# Designing a nanobody against an HPt domain

The target is an HPt domain-containing protein from Eubacteriales.

Target sequence: MGLFEDLKQLDVDVDGGLKRIGGNEGLYKRLLNTFVKAMKAQQISPDFNTSDYEDVKEKAHAIKGTSGNLSITPVFEAYSQIMDLLRAEKPEEANEVLKKIIPVQDEIIACIEKYAE

Starting nanobody, numbered sequentially along the chain: QVQLVESGGGLVQAGGSLRLSCAASRSIKSVLLIGWYRQAPGKQRELVADIDFMGDPRYADSVKGRFTIARDNAKNTAYLQMNSLKPEDTAVYYCNALDTESPRFQLWGQGTQVTVSS

Modelled complex:
Amino acid sequence: MGLFEDLKQLDVDVDGGLKRIGGNEGLYKRLLNTFVKAMKAQQISPDFNTSDYEDVKEKAHAIKGTSGNLSITPVFEAYSQIMDLLRAEKPEEANEVLKKIIPVQDEIIACIEKYAE
Amino acid sequence: QVQLVESGGGLVQAGGSLRLSCAASRSIKSVLLIGWYRQAPGKQRELVADIDFMGDPRYADSVKGRFTIARDNAKNTAYLQMNSLKPEDTAVYYCNALDTESPRFQLWGQGTQVTVSS
């Protein structure tokens, strides 16, 4: 069992996330479910417009912040890189990082949803 | 140094209403959860309501249907609308924010007194 062990296998720093919130497992689980809602509300298309990407920057910034606060390390690192590339006006390179993280973030989302029932 | 500033407390008759506000003294970028706890004399501090970064609220059973929490992310401010107040709601109300950029994770206000007379 269960959620935390599966998330650790997906390189989520569960122990770090729990430490950030004082060890409260119930609260961490609640916030992981909220993270899934946030990810779904802030989806970025892997074919976003590389000539007009302010919306993408806003979404990537929010995902970076939320994933960092919950110690969802792979997502945090990828969206940190995406933000750096967008700030450097390199949206095509940011899109390549996005394409690589999407299957990983989808696995993490599915893992959390599996235990939400 | 970051502080939470509560306002809106006071004395009110039973059945009345108050609105509490909680604002950060400066921008808090990573606030995951913000809300209120309360502590009556001789009792332990208890959760009243909180609201997460997606706007999903949670309420103590004793206040459901009477209290409403809302969050204005642009102002880093939370509001607690307290309706149909009862004498048992009398307490010091403490704002609490869960912010992972703070050295202690949690930020606490100084508290505001709410007194409900019968």
């Amino acid at each position: 069992m269960g959620l935390f062990e599966d998330l650790k296998q997906l390189d989520v720093d569960v122990d770090g996330g729990l430490k950030r919130i004082g060890g409260n497992e119930g609260l961490y689980k609640r916030l992981l479910n909220t993270f899934v809602k946030a990810m779904k509300a802030q989806q970025i298309s892997p074919d976003f417009n590389t000539s007009d990407y302010e919306d993408v920057k806003e979404k990537a910034h929010a995902i970076k912040g939320t994933s960092g606060n919950l110690s969802i390390t792979p997502v945090f690192e990828a969206y940190s890189q995406i933000m750096d590339l967008l700030r450097a006006e390199k949206p095509e390179e940011a899109n390549e990082v996005l394409k690589k993280i999407i299957p990983v973030q989808d696995e993490i989302i599915a893992c959390i949803e599996k235990y939400a029932e | 140094q970051v502080q939470l500033v509560e306002s809106g407390g006071g004395l009110v008759q039973a059945g009345g209403s108050l609105r509490l506000s909680c604002a950060a003294s400066r921008s808090i970028k990573s606030v995951l959860l913000i809300g209120w706890y309360r502590q009556a004399p001789g009792k332990q501090r208890e959760l009243v309501a909180d609201i997460d970064f997606m706007g999903d609220p949670r309420y103590a059973d004793s206040v459901k249907g009477r209290f409403t929490i809302a969050r204005d992310n642009a102002k880093n401010t939370a509001y607690l609308q307290m309706n149909s107040l009862k004498p048992e709601d009398t307490a010091v109300y403490y704002c609490n924010a869960l912010d992972t950029e703070s050295p202690r994770f949690q930020l606490w206000g100084q508290g505001t007194q709410v007194t409900v007379s019968s």

All structures and effects on binding are computed estimates, untested by experiment.

## The CDR loops and the target's helices

Problem: What happens when the binder's CDR2 takes D to S at position 52, F to N at 53 and D to L at 56?

Solution: The variant ranks far lower and cannot be placed reliably. In the parent sequence, D52 hydrogen-bonds to target T34, F53 packs against target L31, T34 and T66, and D56 forms a salt bridge with target K37. Removing both acids and the ring together is probably too costly.

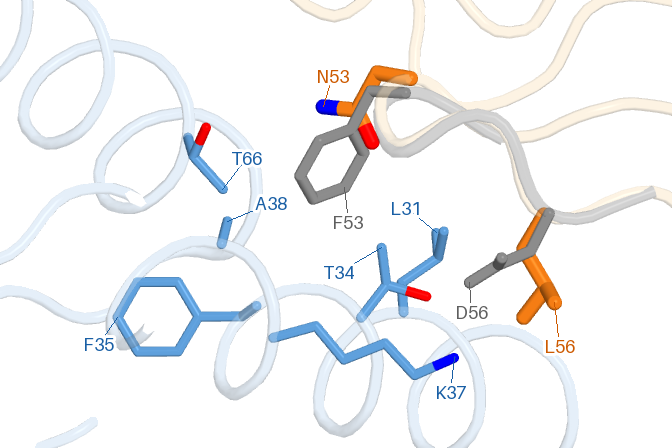
Substitutions at 53 and 56, overlaid on the parent pose near target T34 and K37, with old side chains gray, new ones orange and target residues blue. Throughout, dashed lines are the polar contacts of just the one model drawn; the discussion ignores those that don't recur across predictions.

Problem: How does T to I at position 100, in CDR3, fare?

Solution: The ranking holds about level, so the parent stays. Isoleucine still touches target N69 but loses threonine's hydrogen bond to it and the contact with target R20. The hydroxyl appears dispensable.

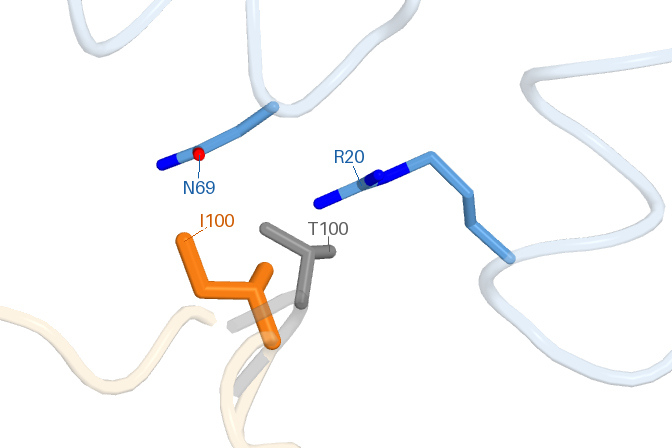
T to I at 100, with target R20 and N69.

Problem: What about L to H at position 32 in CDR1, R to Y at 58 and F to E at 105?

Solution: The variant ranks about the same and is not kept. In a shifted pose, H32 trades target L31 for T34 and T66 and hydrogen-bonds to N69. Y58 lies against target R30 without arginine's like charge, while E105 gives up target R20. Gains and losses may cancel.

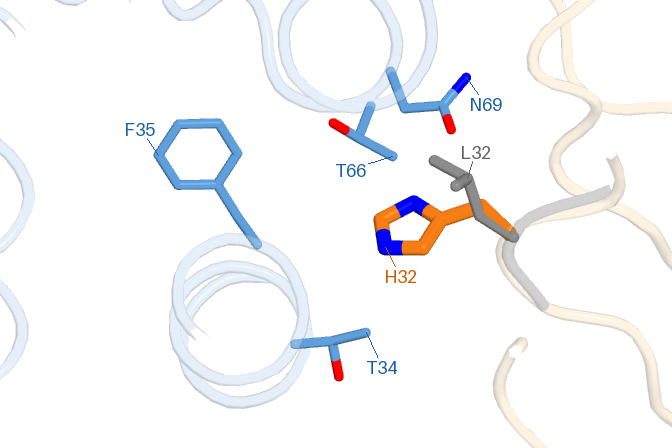
L to H at 32 near target T34, T66 and N69, with the parent overlaid on the new pose.

Problem: Suppose we combine S to N at position 30, L to N at 33 and D to W at 50?

Solution: The modelled interface deteriorates sharply, leaving no dependable pose. Binder S30 and L33 only graze the target in the parent, whereas D50 forms a salt bridge with target R30. Replacing that acid with a bulky ring is a plausible, though unisolated, cause.

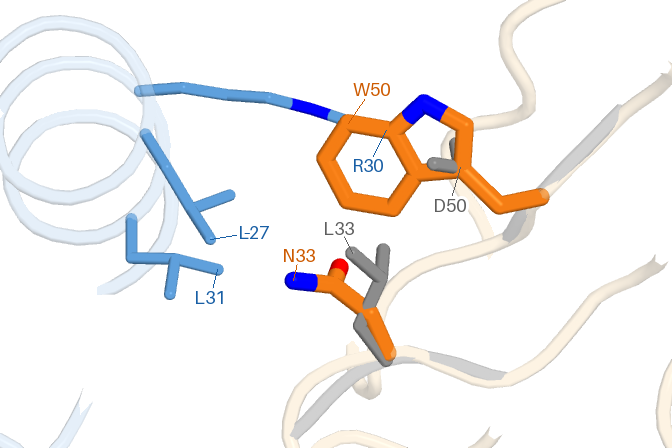
Substitutions at 33 and 50, overlaid on the parent pose near target L27, R30 and L31.

## CDR3 and the region around target R20

Problem: What follows from T to R at position 100 with F to W at 105?

Solution: The pair is predicted to impair binding, and its pose is uncertain. Both parent residues touch target R20, so an added positive charge might be repelled, or the larger side chains might crowd the site.

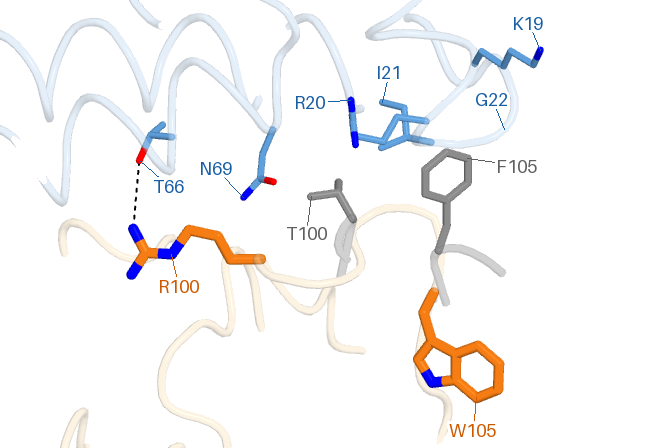
Substitutions at 100 and 105, with target R20, I21 and N69.

Problem: And F to Y at position 105 alone?

Solution: The modelled interface improves, and this variant becomes the parent sequence. Tyrosine keeps the contact with target R20 and also reaches K19. A ring with a polar tip may suit these long, charged side chains.

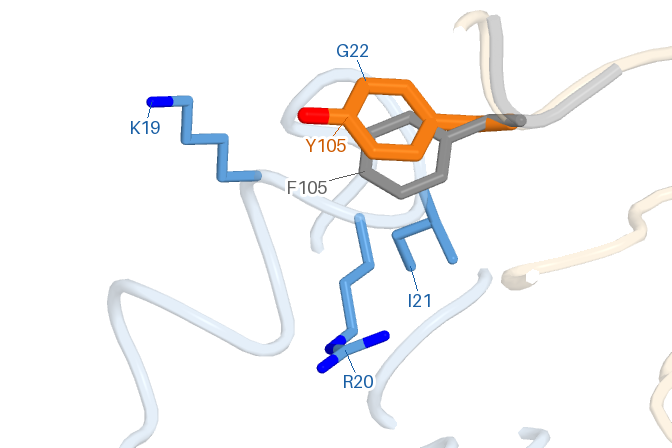
F to Y at 105, with target K19 and R20.

Problem: What do M to Q at position 54 and L to F at 98 do together?

Solution: They are predicted to improve binding greatly, and both carry forward. F98 packs against target L27 and L31, where leucine met I21 and L27. Q54 rests on target K37 instead of methionine's T34 and A38.

The pose also shifts: binder L33 settles against target R30 and L31, binder L32 moves from target L31 to T34, and binder D52 lets go of T34. The ring may cover the hydrophobic patch better, but neither substitution can take sole credit.

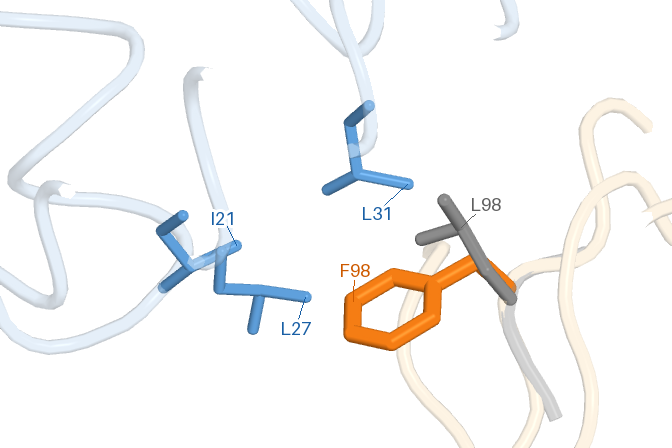
L to F at 98 near target I21, L27 and L31, with the parent overlaid on the new pose.

Problem: On this parent, how does T to I at position 100 fare with E to D at 101?

Solution: The ranking is essentially unchanged, and the parent stays. T100 now sits against target T66, and isoleucine extends that contact to A62 and G65. Either acid at 101 merely brushes target H61. More contact need not mean a better design.

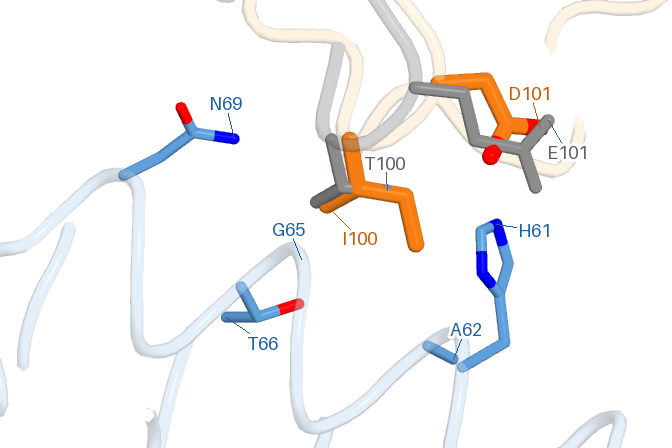
Substitutions at 100 and 101, with target H61, A62, G65 and T66.

## CDR1, CDR2 and the helix bearing target R30 and K37

Problem: What is the effect of L to I at position 33?

Solution: The variant ranks lower. Isoleucine keeps leucine's contacts with target R30 and L31 and adds T34, so the contacts do not explain the drop. Branching nearer the backbone may fit less comfortably.

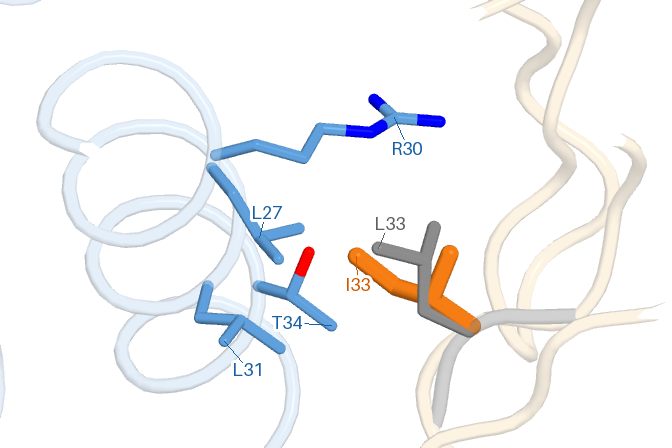
L to I at 33, with target R30, L31 and T34.

Problem: What about D to Y at position 52?

Solution: Predicted binding suffers severely, and no convincing pose emerges. The parent's D52 now forms a salt bridge with target K37. Tyrosine removes the charge and adds bulk, and either could matter.

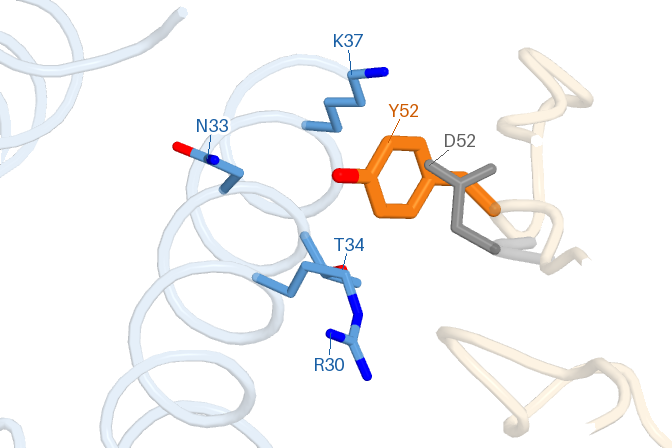
D to Y at 52, with target T34 and K37.

Problem: How do L to H at position 32, D to Q at 52 and R to E at 58 combine?

Solution: This variant ranks far lower, with its placement unresolved. It replaces L32, which packs against target T34 and T66, and again removes the acid paired with target K37. Glutamate at 58 might be expected to suit target R30, but it does not rescue the combination.

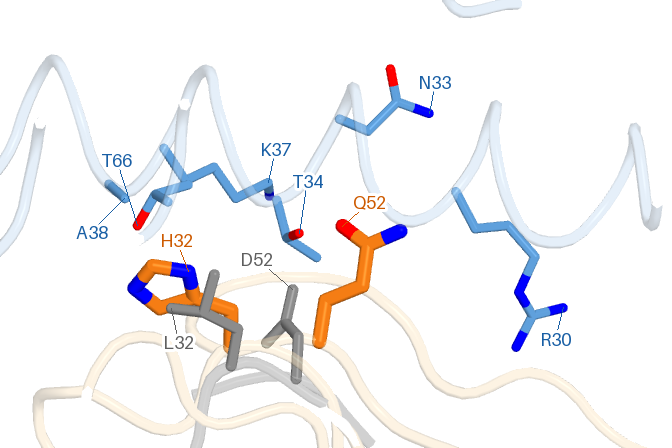
Substitutions at 32 and 52, with target T34, K37 and T66.

Problem: What comes of I to D at position 51 with D to Q at 56?

Solution: The modelled interface deteriorates greatly. Q56 preserves the backbone hydrogen bond to target R30 but loses the salt bridge with K37. Position 51 hardly meets the target either way, though an acid there could disturb the nanobody's own packing.

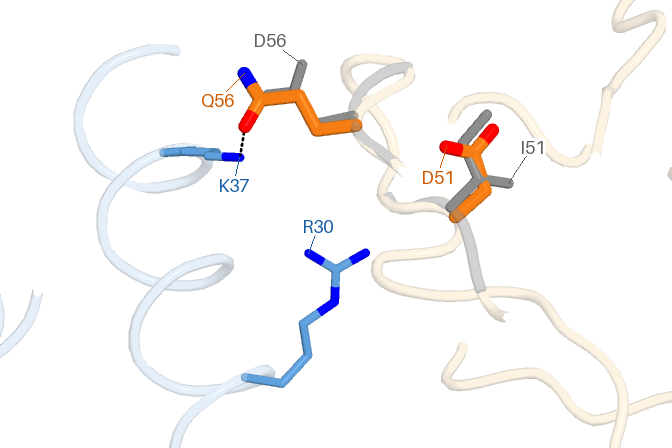
Substitutions at 51 and 56, with target R30 and K37.

Problem: Consider L to P at position 33, F to Y at 53 and T to I at 100. What happens?

Solution: The variant falls far down the ranking and has no reliable pose. Isoleucine at 100 was tolerated before, which points toward the other substitutions. Proline may distort the backbone facing target R30 and L31, and tyrosine adds a hydroxyl where F53 meets target T34, K37 and A38.

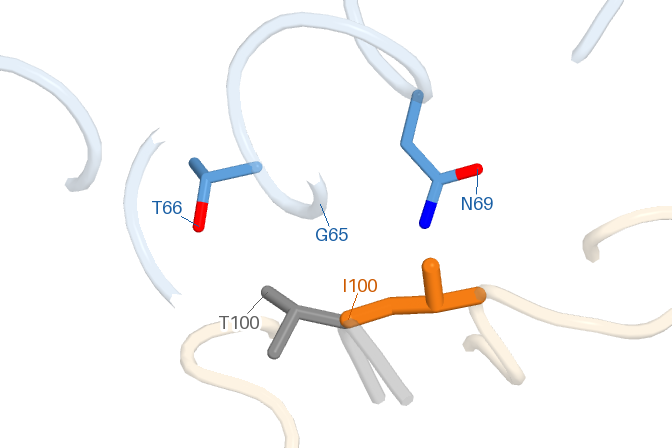
T to I at 100, with target G65, T66 and N69.

## Across the interface, from target I21 to L70

Problem: What about D to T at position 50, T to N at 100 and E to W at 101?

Solution: Together they are predicted to impair binding severely. N100 touches target G65 and hydrogen-bonds to T66, W101 packs against target H61, and binder D56 gains a salt bridge with target R30. However, T50 offers R30 only a hydrogen bond in place of a salt bridge, a loss that may outweigh those gains.

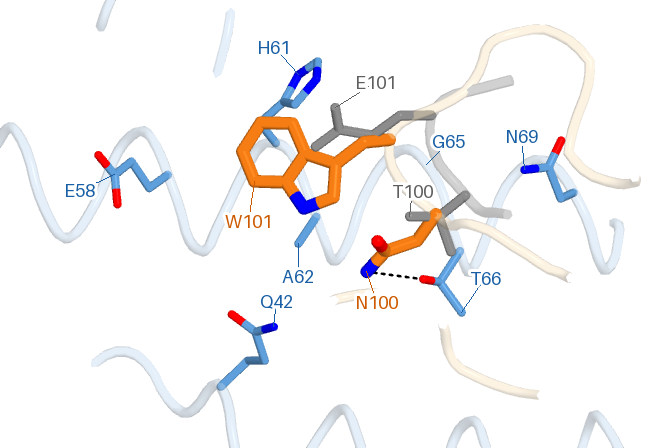
Substitutions at 100 and 101, with target H61, G65 and T66.

Problem: How does L to I at position 32 fare with F to M at 53?

Solution: The pair ranks far lower. I32 meets target L31 instead of T34 and T66. M53 only skims target A38, giving up the ring's packing on T34 and K37. Hydrophobicity alone seems insufficient without a matching shape.

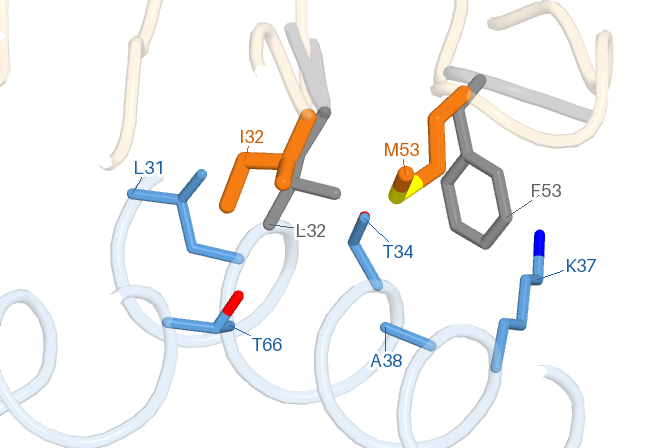
Substitutions at 32 and 53, with target L31, T34, A38 and T66.

Problem: What results from P to E at position 103, Y to F at 105 and Q to M at 106?

Solution: The modelled interface improves, and all three are kept. In the parent's shifted pose, Y105 lies against target N69 and L70. Phenylalanine keeps those contacts and adds I21 and L31. M106 packs against target I21, which glutamine only grazed, and binder F98 now reaches it too. Position 103 makes no lasting contact either way.

A fuller hydrophobic cluster is a plausible explanation. The preferred ring at 105 may depend on the pose, although this variant does not isolate it.

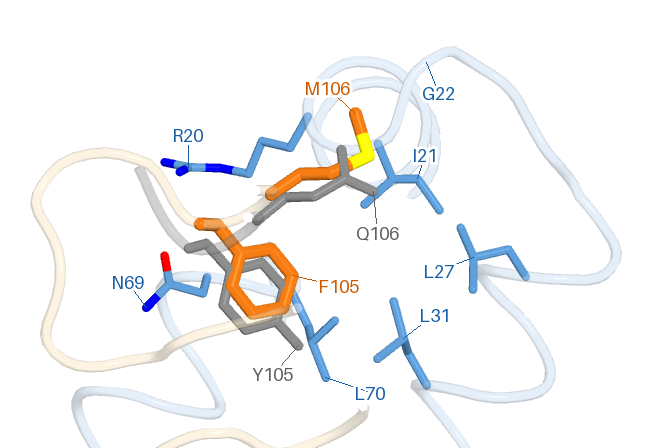
Substitutions at 105 and 106, with target I21, L31, N69 and L70.

## What the target wants from a binder

The best design ranks far above the start and has a confidently modelled interface. It carries Q54, F98, E103 and M106, with position 105 back to phenylalanine.

Final sequence: QVQLVESGGGLVQAGGSLRLSCAASRSIKSVLLIGWYRQAPGKQRELVADIDFQGDPRYADSVKGRFTIARDNAKNTAYLQMNSLKPEDTAVYYCNAFDTESERFMLWGQGTQVTVSS

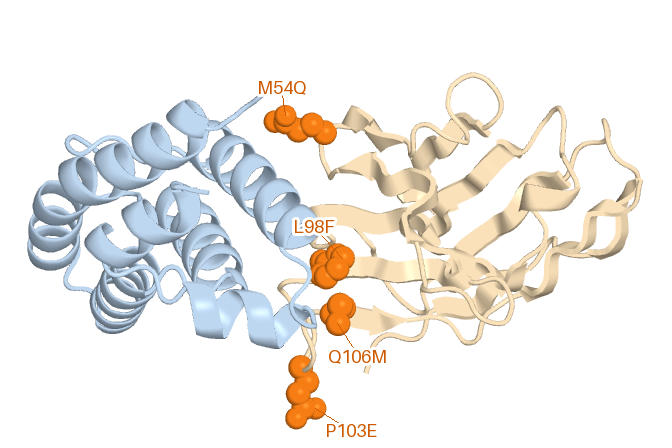
The final complex, with the target pale blue, the binder pale orange and side chains that differ from the start as orange spheres.

The predictions favor acids in CDR2: binder D50 pairs with target R30, and binder D52 and D56 with target K37. Every variant replacing one of them ranks far lower, though only position 52 is tested alone.

They also favor well-fitted hydrophobic side chains. Binder F98, F105 and M106 cover the patch formed by target I21, L27, L31 and L70, while binder L32, L33 and F53 pack around target L31 and T34. Position 100 accepts threonine or isoleucine.

Avoid trading the acids for neutral or bulky residues, putting isoleucine at 33, or assuming that extra contacts mean stronger predicted binding.